# Designing a minibinder for Deinococcus RecX

The surface to be covered on the regulatory protein RecX from Deinococcus is mostly helical. Leucines, alanines, an isoleucine and a tyrosine lie among charged and polar side chains, with arginines from the start of the chain nearby. Here a 90-residue minibinder is edited one residue at a time, and each variant is compared with the baseline, meaning the best design so far. Every structure and outcome comes from a prediction model, with nothing measured in the lab.

The target sequence: MYRSRKRSPDAEPREPKPARPQTPDEQRAALMEYALRALAQRALSAAELRGKLEKRSQNEEHVQGVLSRLTELRYLDDNQVARIEGQRRGVGAYRVQARLKQRGVAQDVIEQTLQERDPDEDLAQARALLERRLSALRRGTNPRMKAYGLLARRGYGGDVIRRALEGMNWAVTDDKGESEDAEWLGEEE

The starting binder sequence: SEIREDLEELKEVLKNFGDEEEREIIKEELIELKELIKQGLESLETIFRIKVKIELIKHIAKNSKGGNKVDEELIEILEEAFPLVEEKEQ

Predicted starting complex, target first:
Amino acid sequence: MYRSRKRSPDAEPREPKPARPQTPDEQRAALMEYALRALAQRALSAAELRGKLEKRSQNEEHVQGVLSRLTELRYLDDNQVARIEGQRRGVGAYRVQARLKQRGVAQDVIEQTLQERDPDEDLAQARALLERRLSALRRGTNPRMKAYGLLARRGYGGDVIRRALEGMNWAVTDDKGESEDAEWLGEEE
Amino acid sequence: SEIREDLEELKEVLKNFGDEEEREIIKEELIELKELIKQGLESLETIFRIKVKIELIKHIAKNSKGGNKVDEELIEILEEAFPLVEEKEQ
């Protein structure tokens, strides 16, 4: 006859000892509270939230129950995650794709998100990045090749990169316009 | 709207709430909820955050001890969110 009391703590001692024992219902409530707070800080994919919940609970039924409830409330929405990543400025489609795969978003959602990107906006953003870096790039070696690498690392495709490089002056600058002074001989400033 | 329905559900939960230890937490969350709604309902991220915050408040209230009377201050704060939702949804 026992127990009862739900509230009987005898079934769940832990190592280290908790401040008070928890019933299974209290464990589910604590896990849900954690999930709600995690989601209140940022939009998480279902895969990301599952990973966080599994670190906090060994009870697969509790984890699945929290995920199912948050999905019913439309809080777990991988399309929202995809939209946020897909709308980031200054990154190309390949980086968006790689990031979404890393976050566990389904391939069909990734493909839809990439199809919604405007190639002309990608070009404009790639050119804006290059314009901000052009003077520094031109003071170094191989500025056009380094610009290509910069855009490739940002995930832009080859067609966007080639178009972004067109119409810019890639001539190397050897200094800041002080090179004609014949008396400038040393390591001075 | 979905946010209005969530607010109605929150209102019903708060009618059975009376725990003095957690009332200040719920009050702060209700004030933050109103501020989030005032920011606008155009972003899906903002809408999602509003929904999670409503669920958080409900979760806190349901997992606290019930009271013998309605906390009228909390209900008044919540009631202020309803017209904000209607204004921002237009």

Variant 1. F48V increases predicted affinity by a large margin. The model cannot place the starting binder on RecX with any confidence, but with valine at this helix 3 position it finds a pose. V48 itself only grazes the target's Q80, so its own contacts hardly explain the gain. More plausibly, the bulky phenylalanine ring keeps the helix from settling against the target. F48V becomes part of the baseline.

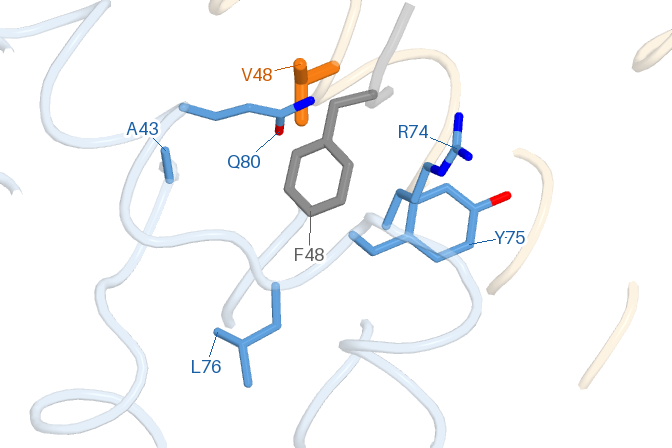
F48V, with the old side chain in gray, the new one in orange and target residues, including A43, Y75 and Q80, in blue. Each close-up shows one of several predicted models, with close polar atoms joined by dashes; some don't hold up in repeat predictions, and the text doesn't count them.

Variant 2. L56V scores far below the baseline. In helix 3, the leucine rests against the target's E33, L36 and R37, and with valine there is no longer a reliable pose. Valine is still hydrophobic, but it is shorter, branches closer to the backbone and is less suited to a helix. It probably cannot reach the surface that leucine covers, and L56 stays.

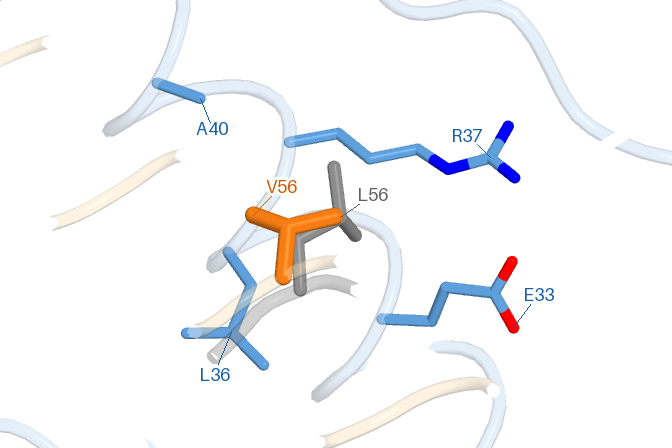
L56V beside target residues E33, L36, R37 and A40.

Variant 3. With S1M, predicted binding is unchanged. This residue sits in a loop at the very start of the binder, where neither serine nor methionine keeps up any contact with the target. The extra hydrophobic surface seems to have nothing to lean on, and the edit is not kept.

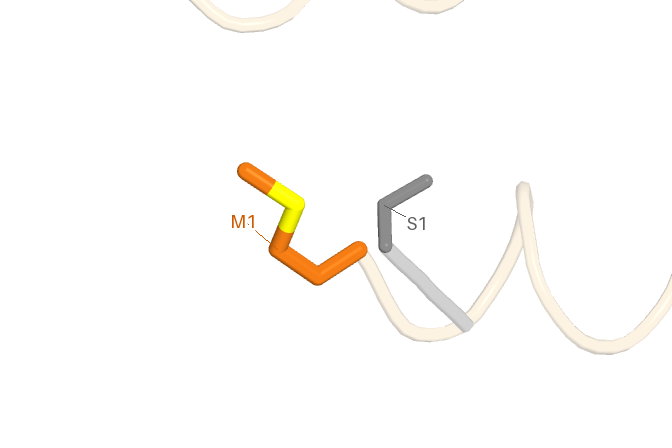
S1M, with no target residue near enough to be drawn.

Variant 4. L56Q greatly reduces predicted binding. Leucine's packing against the target's E33, L36 and R37 gives way to an uncertain placement of the whole binder. Glutamine has the length that valine lacks, but it ends in a polar amide, which suggests that reach alone is insufficient. Even charged residues such as E33 and R37 have hydrocarbon stems that can suit a nonpolar neighbor. The baseline keeps its leucine.

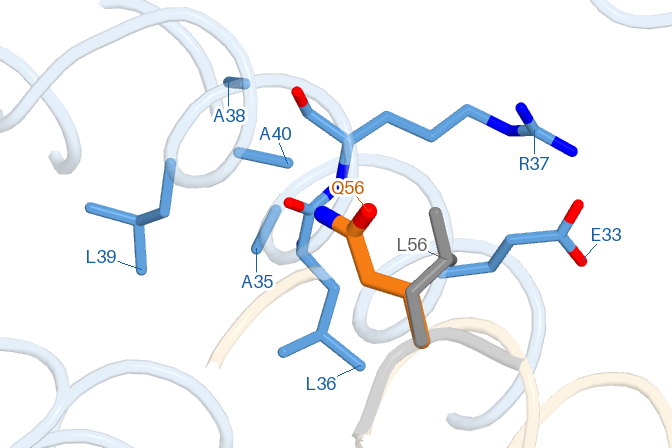
L56Q, overlaid on the baseline pose, with target residues including E33, L36, R37 and A40.

Variant 5. V52L is computed to be strongly unfavorable. This helix 3 valine nestles among the target's L36, L39, A40 and Y75. Leucine keeps L39, A40 and Y75 but loses L36, and a new salt bridge from the binder's E28 to the target's R14 does not make up the difference. Since both side chains are hydrophobic, shape is the likely issue: the patch appears to fit a compact residue, and a longer one may disturb the seating of the helix. V52 is retained.

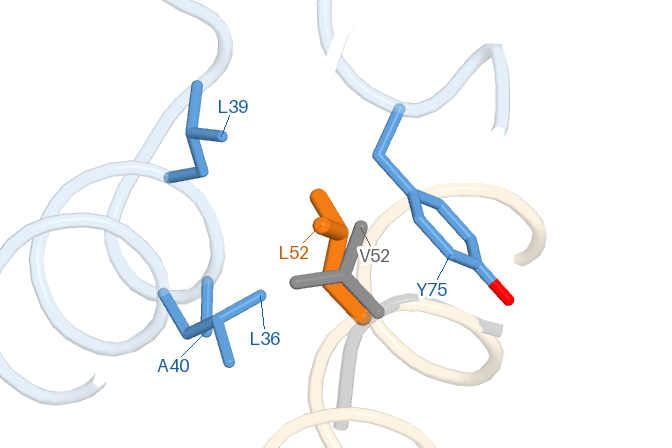
V52L among target residues L36, L39, A40 and Y75.

Variant 6. L56N makes the design much less likely to bind, by the model. Once again, removing the leucine that lies against the target's E33, L36 and R37 leaves no dependable pose. Asparagine has roughly leucine's outline, but it is polar and a poor helix former. Taken with valine and glutamine, it suggests that this position needs both reach and nonpolar character. The edit is dropped.

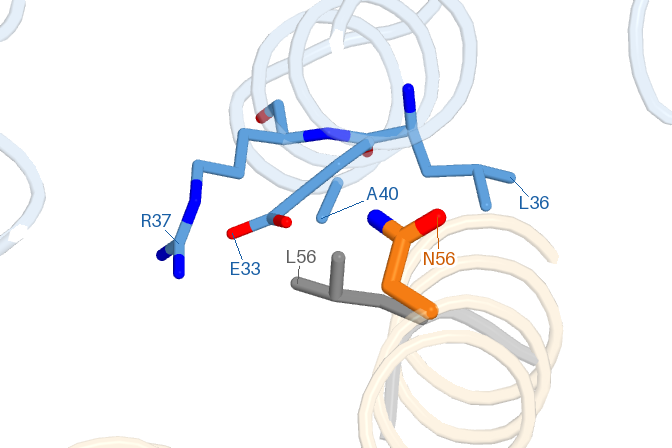
L56N, overlaid on the baseline pose, with target residues E33, L36, R37 and A40.

Variant 7. E29D leaves predicted affinity about where it is. From helix 2, either acid forms a salt bridge with the target's R37, so the pairing tolerates a shorter side chain. The variant also brings the binder's K53 close to R37, putting like charges together at no evident net cost. The baseline keeps E29.

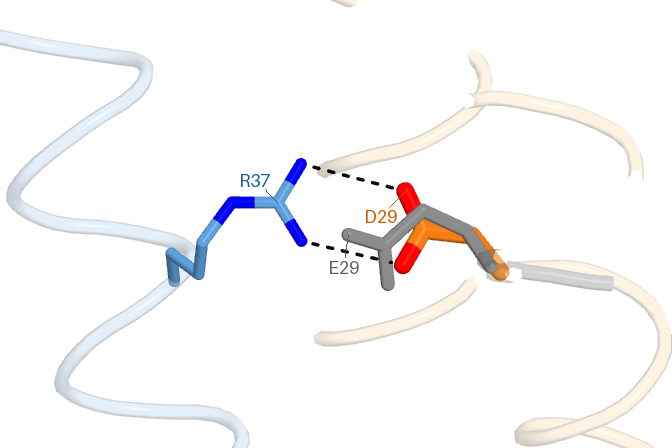
E29D next to the target's R37.

Variant 8. E45W scores level with the baseline. The helix 3 glutamate lies against the target's I84, while tryptophan spreads across R42, A43 and I84, and the pose shifts. The binder's K51 gains packing against the target's Y75, but its L44 leaves I84, and its R49 loses both packing and a backbone hydrogen bond with the target's Q41. These gains and losses may simply cancel. The edit is not carried forward.

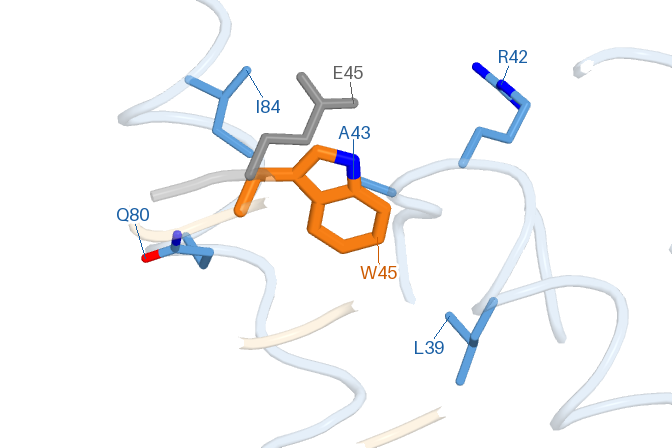
E45W with target residues L39, R42, A43, Q80 and I84.

Variant 9. E55M is computed to be neutral. In helix 3, the glutamate touches the target's L36 and Y75 and makes a hydrogen bond to the tyrosine. Methionine gives up that bond while preserving the packing. Either the bond adds little, perhaps because water competes for it, or a more hydrophobic side chain compensates for its loss. E55 remains.

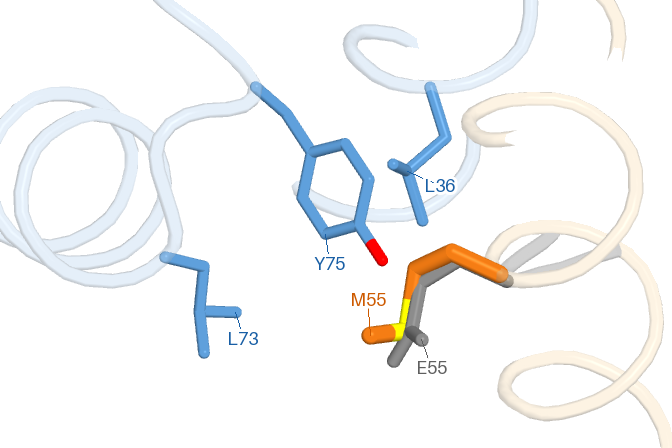
E55M near target residues L36, L73 and Y75.

Variant 10. With L44E, predicted binding is improved. Leucine at this helix 3 position leans on the target's R83 and I84, whereas glutamate forms a salt bridge with R83 and lies against Q80. Nearby, the binder's E45 gains packing with the target's A43, and V48 settles more fully against Q80. Complementing the arginine's charge seems to be worth more than covering it with a hydrophobic group, though the closer fit of the neighbors may contribute. L44E joins F48V in the baseline.

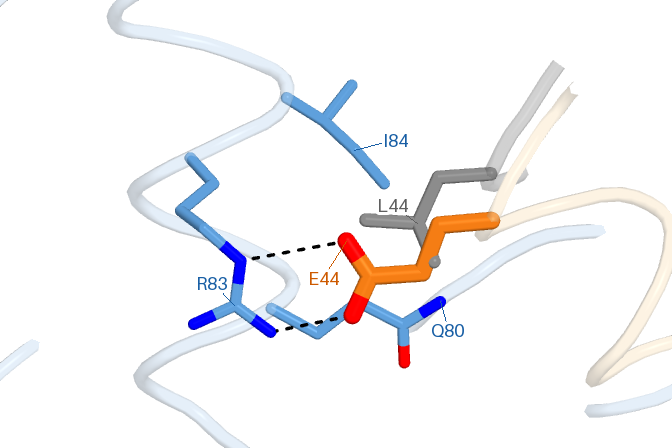
L44E facing target residues Q80, R83 and I84.

Variant 11. E45F brings no real change in predicted affinity. In the new baseline, E45 contacts the target's A43 and I84 and makes a hydrogen bond to the backbone of A43. Phenylalanine cannot make that bond but adds contact with R42, while the binder's R49 loses its packing against the target's Q41. As with tryptophan, an aromatic ring here appears to trade one set of contacts for another. The glutamate stays.

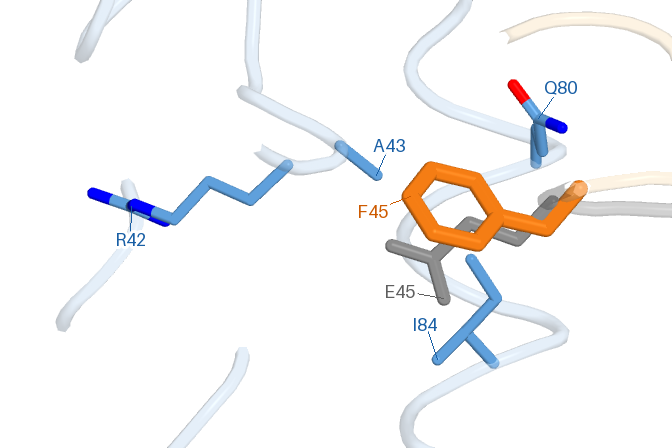
E45F with target residues R42, A43, Q80 and I84.

Variant 12. K51Y is about as likely to bind as the baseline, by the model. The helix 3 lysine lies against the target's Y75, which the new tyrosine only brushes. Placing one aromatic ring near another does not ensure that they stack, and a flexible lysine can supply packing through its long carbon chain. The edit is set aside.

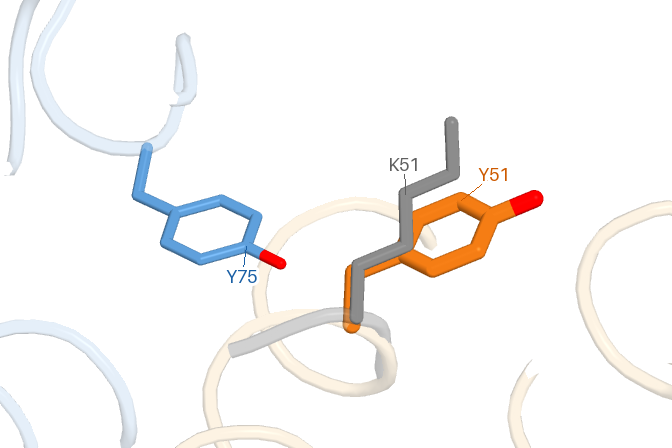
K51Y beside the target's Y75.

Variant 13. Predicted binding holds steady with K53M. Although it belongs to helix 3, the lysine makes only glancing contact with the target's A40, and methionine makes no lasting contact at all. This position seems to lie off the main binding face, so a hydrophobic side chain has little to bury. The baseline keeps K53.

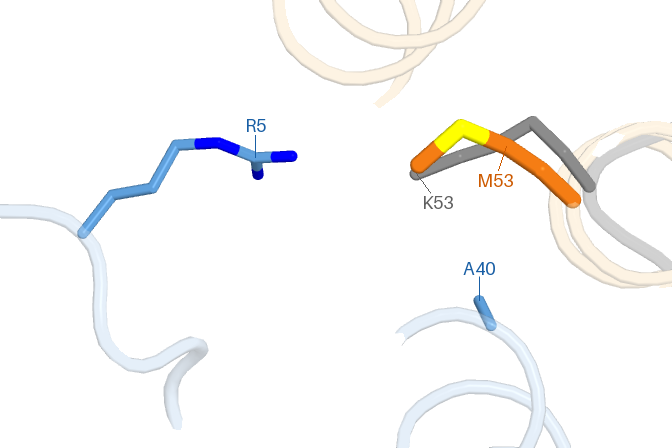
K53M with target residues R5 and A40.

Variant 14. I25R scores about the same as the baseline. In helix 2, isoleucine rests on the target's R3. Arginine instead forms a salt bridge with the target's E33, but also comes close to the positive R37, and elsewhere the binder's K53 gains packing against the target's A40. Repulsion and the lost R3 contact may offset the attraction, a common difficulty where opposite charges sit side by side on a target. The edit is not adopted.

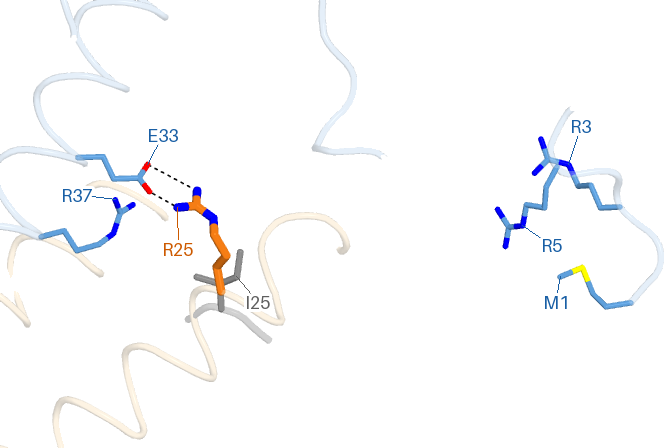
I25R with target residues including R3, E33 and R37.

Variant 15. E32Y has no appreciable effect on predicted affinity. Neither glutamate nor tyrosine at this helix 2 position holds a contact with RecX, which probably explains why swapping a charge for a ring matters so little. The baseline stays as it is.

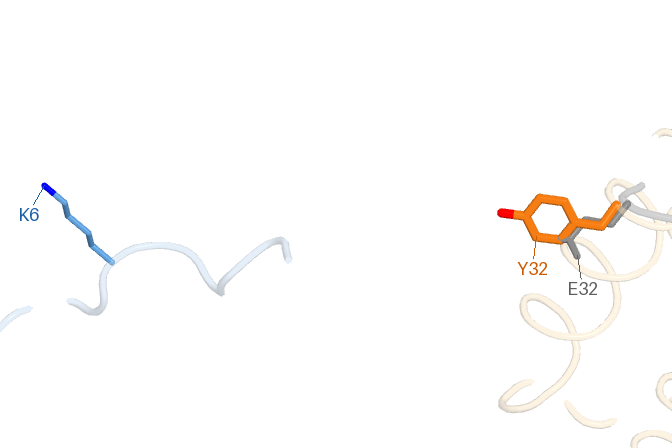
E32Y and the target's K6.

Variant 16. With I25T, predicted binding is unchanged. The smaller, more polar threonine gives up isoleucine's packing against the target's R3 and only skims R37. Together with the arginine variant, this suggests that the contact between I25 and R3 contributes little. Isoleucine is kept.

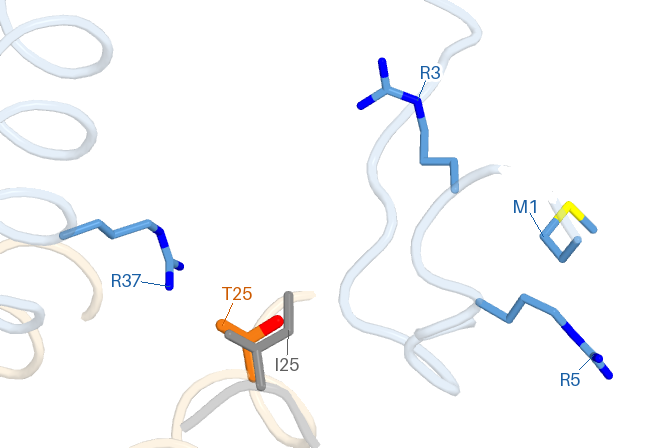
I25T with target residues M1, R3, R5 and R37.

Variant 17. E24H is computed to be neither favorable nor unfavorable. This helix 2 glutamate scarcely reaches the target's R5, and histidine has no persistent partner. An acid near an arginine can look useful, but so marginal a contact apparently leaves little to lose. The edit is not kept.

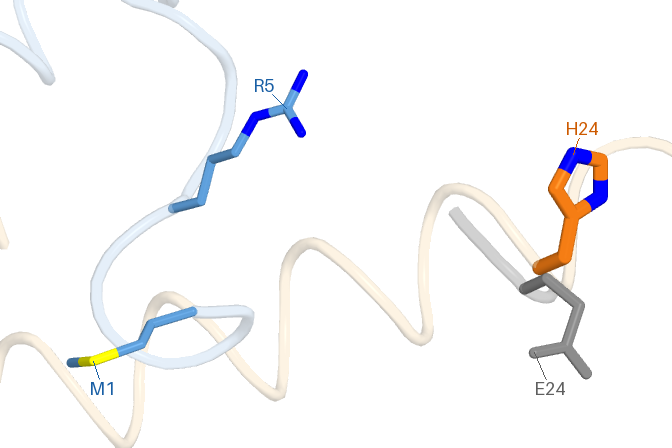
E24H near target residues M1 and R5.

Variant 18. E22Q scores on a par with the baseline. The helix 2 glutamate forms a salt bridge with the target's R3, and the similarly sized but uncharged glutamine loses steady contact altogether. R3 lies in a loop near the start of the target chain, where flexibility and exposure to water may make an ion pair worth little. E22 stays.

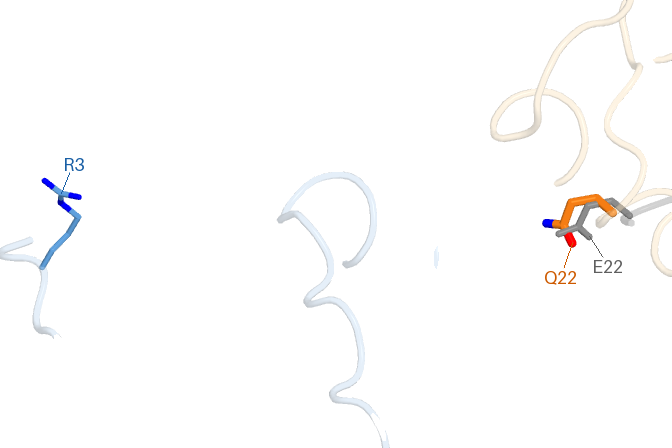
E22Q beside the target's R3.

The best design overall is variant 10, which carries F48V/L44E. It scores far above the starting binder, and the model is confident in its interface.

The final binder sequence: SEIREDLEELKEVLKNFGDEEEREIIKEELIELKELIKQGLESEETIVRIKVKIELIKHIAKNSKGGNKVDEELIEILEEAFPLVEEKEQ

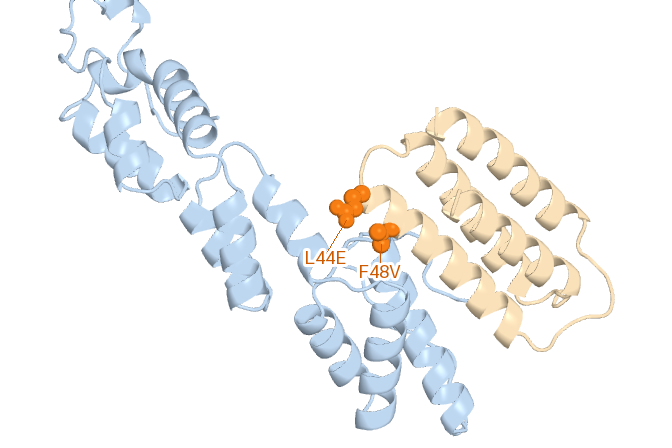
The whole final complex, with the target in pale blue, the binder in pale orange and the edited side chains E44 and V48 as orange spheres.

The predictions favor a binder that lays helix 3 closely across the target's L36, L39, A40 and Y75, with hydrophobic side chains of the appropriate size. On the binder, that means a small residue such as valine at 48, a compact valine at 52 and the longer, nonpolar leucine at 56. At 44, they favor glutamate over leucine, pairing it with the target's R83.

Around this core, the binder's E45, R49 and H59 make hydrogen bonds to the target backbone at A43, A40 and A29, respectively, while its K51, E55 and I60 add packing. R49, H59 and I60 are never edited, so their importance is untested. Positions 45, 51 and 55 accept the replacements tried without a predicted gain, as does helix 2, where either acid at 29 can pair with the target's R37.

The choices to avoid, by the model, are a bulky ring at 48, a longer side chain at 52, and a shorter or polar one at 56. Adding aromatic or hydrophobic groups around the edges brings no computed benefit in these variants. What the predictions reward on this surface is a well-fitted hydrophobic center with a complementary charge opposite the target's R83.